Tuning a nanobody against a Thermococcus DUF1292 protein

A tyrosine sits in a loop of the target, between a stretch of strand rich in hydrophobic residues and a helical region rich in acidic ones. The target is a DUF1292 domain-containing protein from Thermococcus, possibly a single domain of it, and the binder is a nanobody.

Target sequence: MFVEYIMIDGEPAKVIEIEDKYALAESARNFYILLEGSDGKHYVAVKLSKREYTLPDALKEFYDFVRV

Starting nanobody: QVQLQESGGGLVQAGGSLRLSCTTSGLTFSNVLLSWFRQAPGEEREFVGAIVTLNDVADYADSVKGRFTISRDNAKNTFYLQMNSLKTEDTAVYYCAAREFGLGPRARRSYYWGQGTQVTVSS

Modelled complex:
Amino acid sequence: MFVEYIMIDGEPAKVIEIEDKYALAESARNFYILLEGSDGKHYVAVKLSKREYTLPDALKEFYDFVRV
Amino acid sequence: QVQLQESGGGLVQAGGSLRLSCTTSGLTFSNVLLSWFRQAPGEEREFVGAIVTLNDVADYADSVKGRFTISRDNAKNTFYLQMNSLKTEDTAVYYCAAREFGLGPRARRSYYWGQGTQVTVSS
């Protein structure tokens, strides 16, 4: 089963959650909350260090962000 | 403690322009969502637009796209709403807001609001 990857600052990040124009992605060292622009490109809105954030913590942060 | 204070509201003729300012204190512009909302009498508060401080990507309500622009000045701890081609329908109290992210999984996040500034657009 293939999993979609996005390059962020030259590192691969795995897309693990999508909500509307937002996505949560995971690299080796970080989680990223991404925003898809009208141009179809993704932009980093929030960077979450894996030193501080587990996946459940990052998911909570992601859904708090997308709610408003 | 974090405080937000709007300024720049007033009376303006339709077709005119106005720039609102939101001066912040106690808030560092890193991993912050800076937003503008508005509320007309008898209506619910409406999202106007927001900017992400990490990379200055902005998003706007459809009703204001192409007419309103959000910007910021980190040195002044201030962000702005530039309103062009104003319509009578833009008449409302405008609020600035800030929401912090990425403070750690155990940090309490706060949503900070200004007190509002009146914008009145006359025909």
């Amino acid at each position: 089963m293939f999993v979609e990857y996005i390059m962020i600052d030259g590192e691969p990040a795995k897309v693990i959650e999508i909500e509307d124009k937002y996505a949560l992605a995971e690299s080796a060292r970080n989680f990223y909350i991404l925003l898809e622009g009208s141009d179809g490109k993704h932009y980093v809105a929030v960077k979450l260090s894996k030193r501080e954030y587990t996946l459940p913590d990052a998911l909570k942060e992601f859904y708090d962000f997308v709610r408003v | 403690q974090v405080q937000l204070q709007e300024s720049g509201g007033g009376l303006v003729q339709a077709g005119g322009s106005l720039r609102l300012s939101c001066t912040t204190s106690g808030l560092t512009f890193s991993n912050v969502l800076l937003s503008w909302f508005r509320q007309a009498p008898g209506e619910e508060r409406e999202f106007v637009g927001a900017i992400v401080t990490l990379n200055d990507v902005a998003d706007y309500a459809d009703s204001v796209k192409g007419r309103f622009t959000i910007s910021r000045d980190n040195a002044k701890n201030t962000f702005y709403l530039q309103m062009n081609s104003l319509k009578t329908e833009d008449t409302a109290v405008y609020y600035c807001a800030a929401r912090e992210f990425g403070l750690g999984p155990r940090a309490r996040r706060s949503y900070y609001w200004g007190q509002g500034t009146q914008v009145t657009v006359s025909s």

Every structure here is a model, and every verdict on binding is a prediction drawn from the modeled interface, with nothing measured. Numbering runs sequentially along each chain. Each candidate makes one or more replacements in the working design, the best binder so far. At the outset, that is the starting nanobody, which has no reliable placement on the target.

The first candidate is R99K, in the binder's CDR3, and its predicted verdict is an equivalent binder. The positive charge stays, but neither version docks convincingly, so there are no contacts to compare.

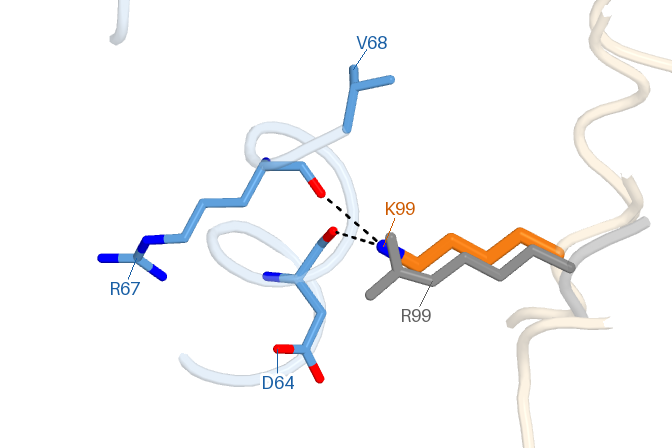
R99K near target D64, R67 and V68, with the old side chain in gray, the new one in orange and target residues in blue. Dashes in these pictures mark polar contacts in a single prediction; the text follows the consensus of the predictions, so the two can differ.

In simulations, V57Q in CDR2 is predicted to bind about as favorably as the working design. Trading a branched hydrophobic side chain for a polar amide leaves the pose unresolved.

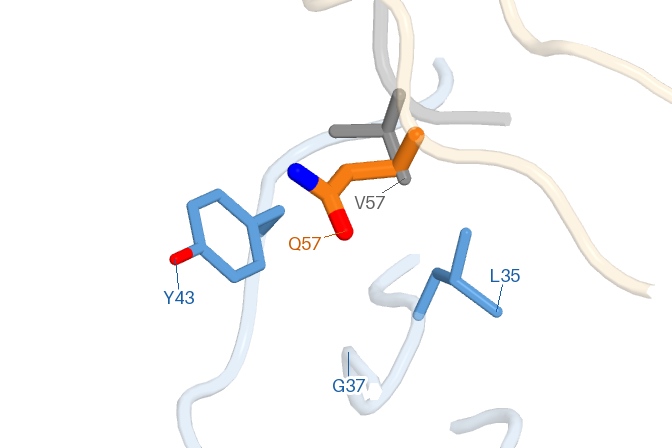
V57Q with target L35, G37 and Y43.

Relative to the working design, P105N in CDR3 weakens the predicted association. Proline restricts the backbone, so losing it may loosen the loop, though no trustworthy pose is available to check this.

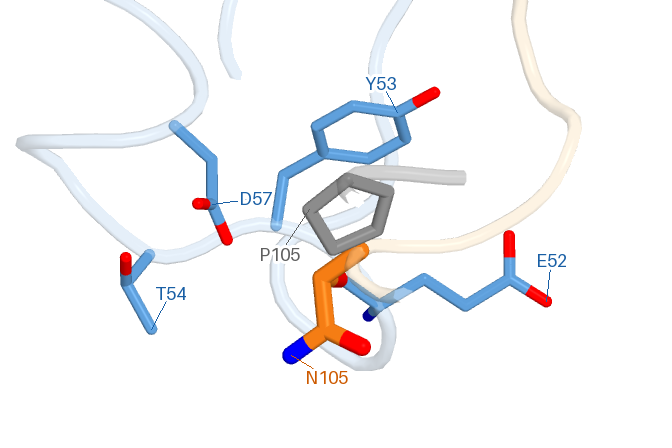
P105N with target E52, Y53, T54 and D57.

For V57I+R99K, the prediction is an equivalent binder. Both replacements conserve the chemistry of their positions, and the placement remains uncertain.

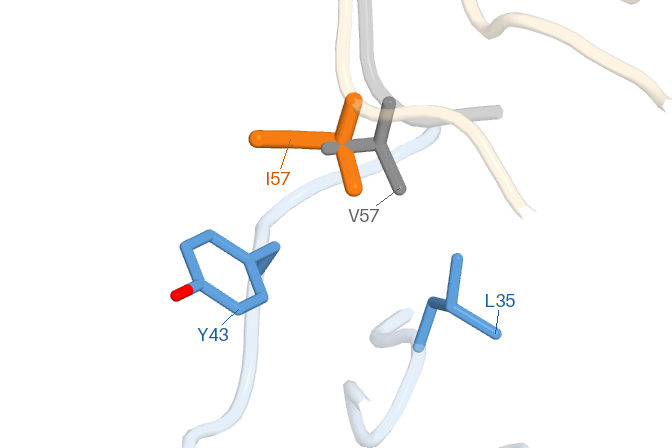
V57I with target L35 and Y43.

P105L is predicted to bind less favorably, again without a dependable pose. Since polar and hydrophobic substitutes both fall short, the proline ring itself probably matters.

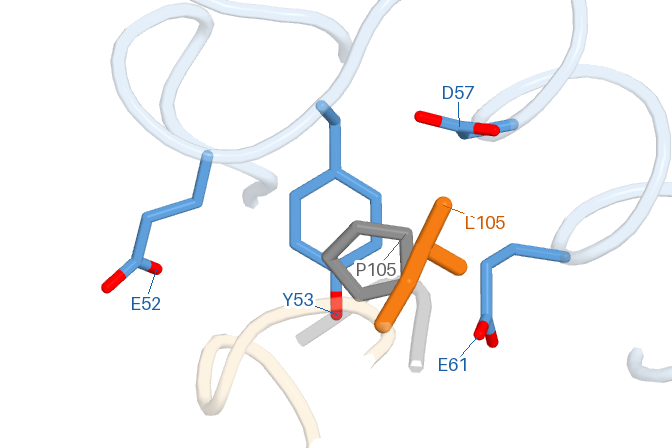
P105L with target E52, Y53, D57 and E61.

G102R, also in CDR3, weakens the computed association. No reliable contacts explain this, but the loop may need glycine's small size or backbone freedom.

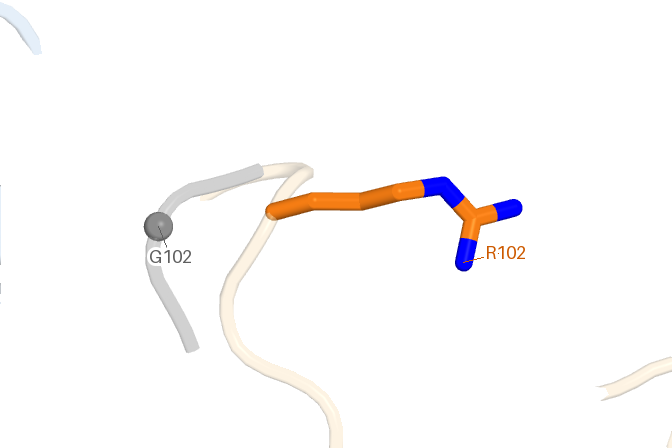
G102R, with the old binder laid onto the new pose and no target residue close enough to draw.

The CDR3 replacement R109H is predicted to give an equivalent binder. It largely removes a positive charge, but with neither version firmly docked, this says little about the value of that charge.

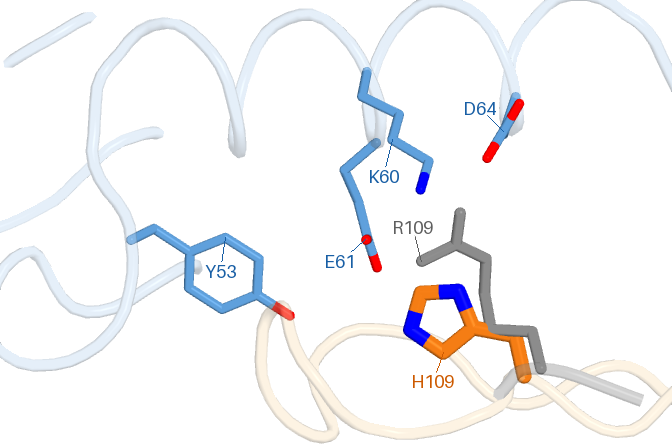
R109H with target Y53, K60, E61 and D64.

From the simulations, V57K+G102R is expected to bind less favorably, and it stays without a clear pose. The result agrees with G102R alone and leaves the lysine's effect unknown. The starting nanobody is still the working design.

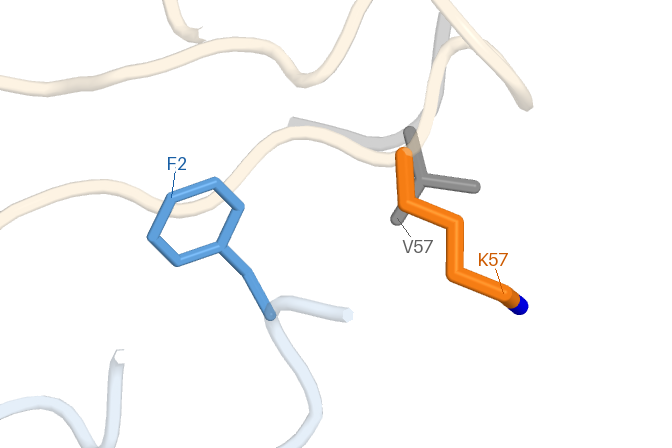
V57K with target F2, the old binder laid onto the new pose.

N31Q, in CDR1, greatly strengthens the predicted association. A well-defined complex now appears, in which binder Q31 rests against target V46 and K47 and hydrogen bonds to the K47 backbone. Glutamine carries the same amide as asparagine on a chain one carbon longer, and that reach plausibly lets it meet the strand. N31Q enters the working design.

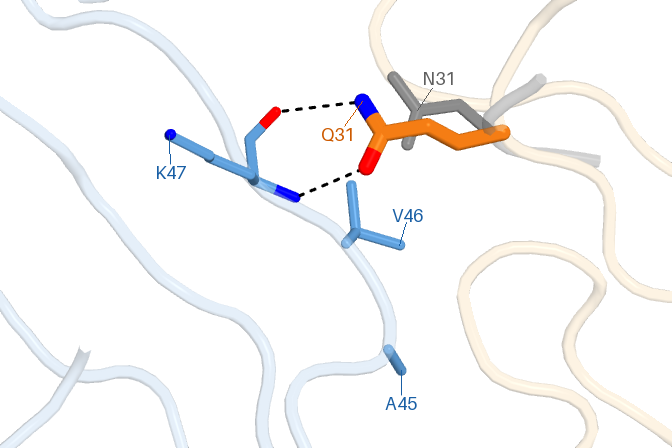
N31Q with target A45, V46 and K47.

For G104I in CDR3, the predicted verdict is a severely impaired binder. The backbone of binder G104 hydrogen bonds to target Y53, the loop tyrosine, and with isoleucine the reliable pose disappears altogether. A bulky, branched side chain probably prevents the loop from taking the shape that this close approach requires.

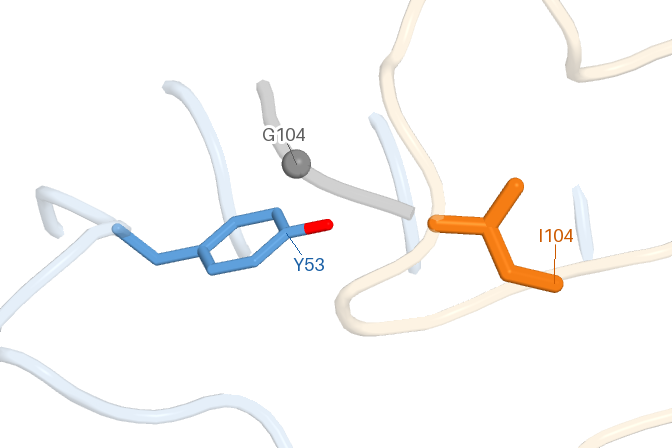
G104I with target Y53, the variant laid onto the earlier design's pose.

N55A, in CDR2, is predicted to bind more favorably than the working design. The asparagine hydrogen bonds to the backbone of target V44, whereas the alanine lies against target Y43. Giving up a hydrogen bond can pay off if a smaller residue fits more comfortably, which may be the case here. N55A is carried forward.

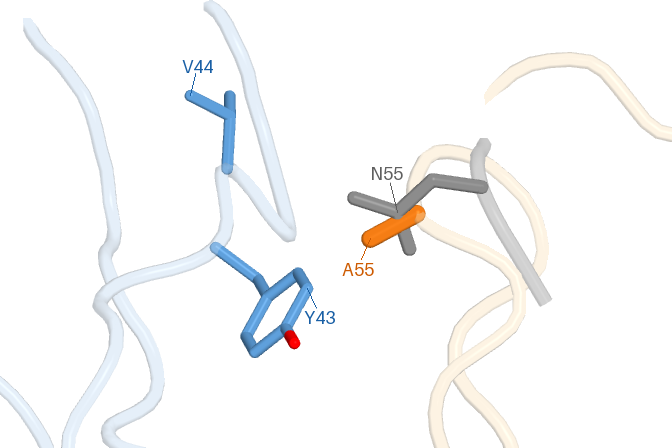
N55A with target Y43 and V44.

F101V, in CDR3, sharply weakens the computed association. The binder's phenylalanine spans target V46 on the strand and E61, D64 and F65 in the helical region, while valine reaches only V46 and F65. The backbone hydrogen bond from binder L103 to target Y53 also goes. Binder R109 no longer sits close to the like-charged target K60, but any relief is evidently too small to compensate. The large ring seems both to fill the space and to brace the loop.

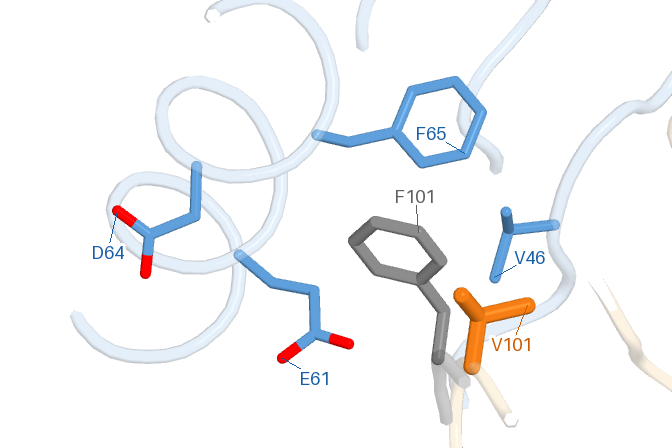
F101V with target V46, E61, D64 and F65.

A55S is predicted to be an equivalent binder. Serine gives up the packing on target Y43 and recovers the hydrogen bond to the V44 backbone. As alanine and serine perform alike through different contacts, small size is the likelier reason that alanine outdoes asparagine. The working design keeps alanine.

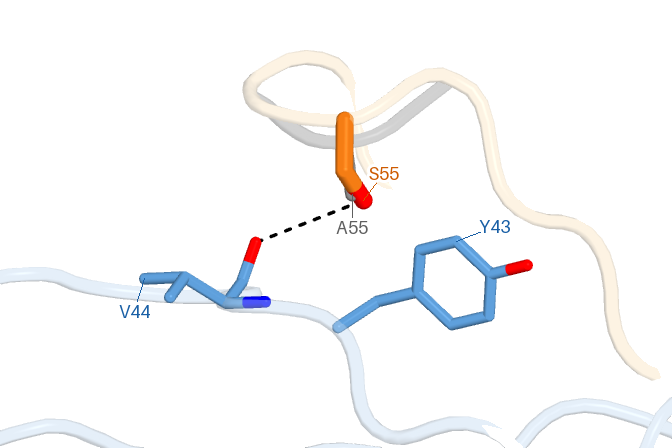
A55S with target Y43 and V44.

From the simulations, R99K+Y111P, both in CDR3, is expected to bind more favorably. Lysine keeps the arginine's hydrogen bond to the backbone of target D64. The tyrosine only grazes target V68, and the proline makes no lasting contact. Elsewhere, binder Q31 stops packing against target K47, and binder F47 against V68. These contacts do not explain the gain, though proline might stiffen the base of the loop. R99K alone was neutral only in a design without a clear pose, so neither replacement can be given the credit. Both join the working design.

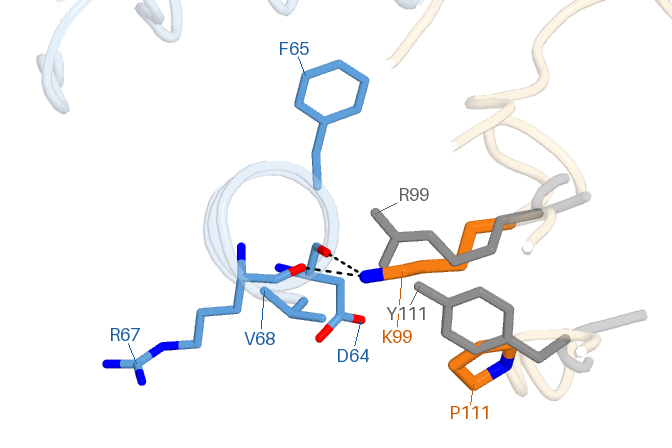
R99K+Y111P with target D64, F65, R67 and V68.

Relative to the working design, G104L weakens the predicted association. Leucine leans on target E52, and the Q31 and F47 contacts just lost return. However, the glycine's backbone hydrogen bond to target Y53 is gone, and binder R109 loses its packing on target E61 and its salt bridge with D64. As with isoleucine, added bulk appears to disturb the loop, so glycine stays.

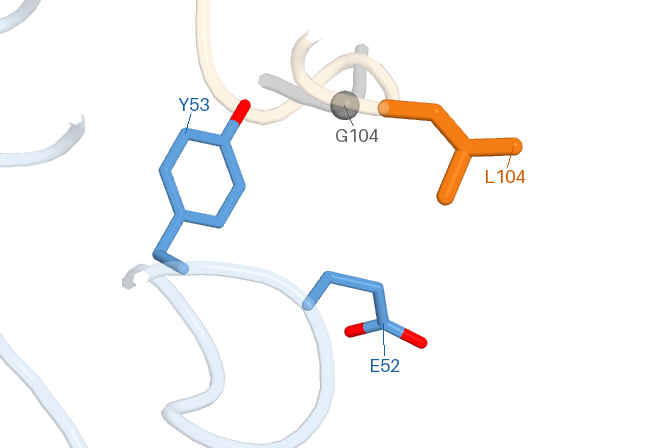
G104L with target E52 and Y53.

For F29S in CDR1, the prediction is an improved binder. Neither residue touches the target consistently, so the contacts offer no explanation, and any effect on the shape of CDR1 is conjecture. F29S is carried forward.

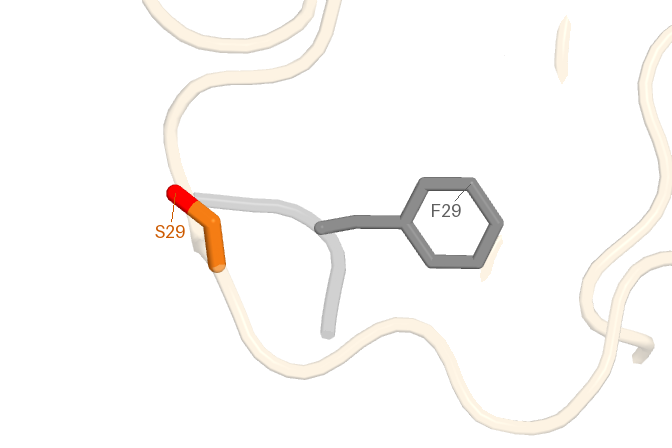
F29S, with the old binder laid onto the new pose and no target residue near enough to draw.

S110E, in CDR3, is predicted to bind about as favorably as the working design. Position 110 has no stable target contact either way. Binder L33 gains packing on target V68 and binder R109 on K60, while binder K99 loses its hydrogen bonds to the D64 and R67 backbones and binder P105 leaves E52. These shifts may cancel, and serine is retained.

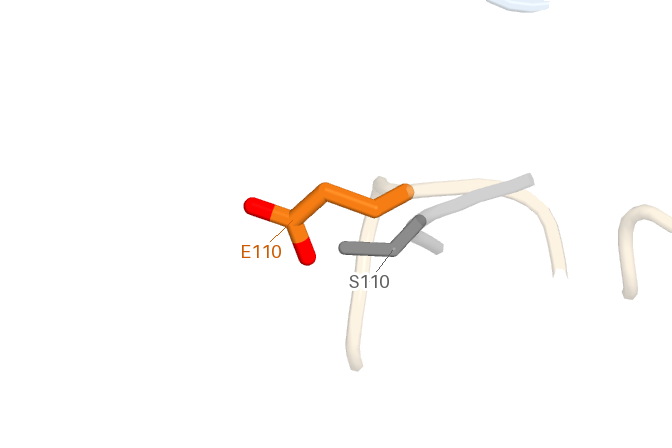
S110E, with no target residue close enough to draw.

The best design overall is F29S+N31Q+N55A+R99K+Y111P. It has a confidently modeled interface and is predicted to bind far better than the starting nanobody.

Final nanobody: QVQLQESGGGLVQAGGSLRLSCTTSGLTSSQVLLSWFRQAPGEEREFVGAIVTLADVADYADSVKGRFTISRDNAKNTFYLQMNSLKTEDTAVYYCAAKEFGLGPRARRSPYWGQGTQVTVSS

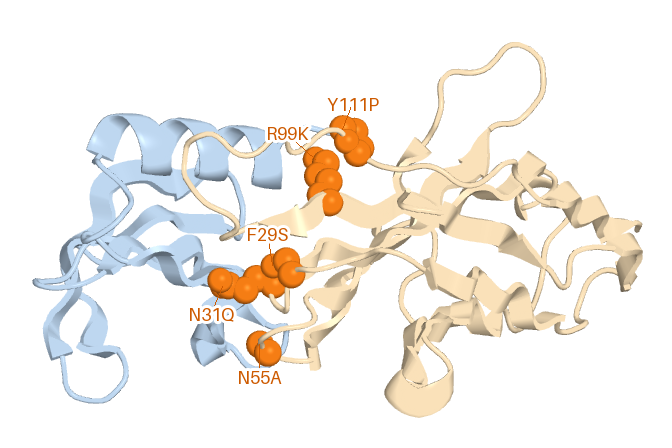
The whole final complex, with the target in pale blue, the binder in pale orange and the side chains that differ from the start as orange spheres.

Along the target's strand from Y43 to K47, the predictions favor a glutamine at binder position 31 to reach the K47 backbone, and a small alanine or serine at 55. Binder V52, L54 and V57 add hydrophobic cover there, and binder D59 pairs with the nearby target K21, although these contacts are seen in the final model without being tested in a docked design.

Across target V46 and the helical E61, D64 and F65, the predictions favor a large aromatic side chain at binder 101. Beside it, binder R109 forms salt bridges with E61 and D64, and binder K99 bonds to the D64 and R67 backbones, though neither charge is shown to be essential. Target Y53 is held by the backbone of binder L103 and G104, with P105 packed alongside, and the models prefer glycine at 102 and 104 and proline at 105. Serine at 29 and the K99 and P111 pair are favored for reasons the contacts leave open. The changes to avoid, by these predictions, are shrinking F101, adding bulk at either glycine and replacing P105.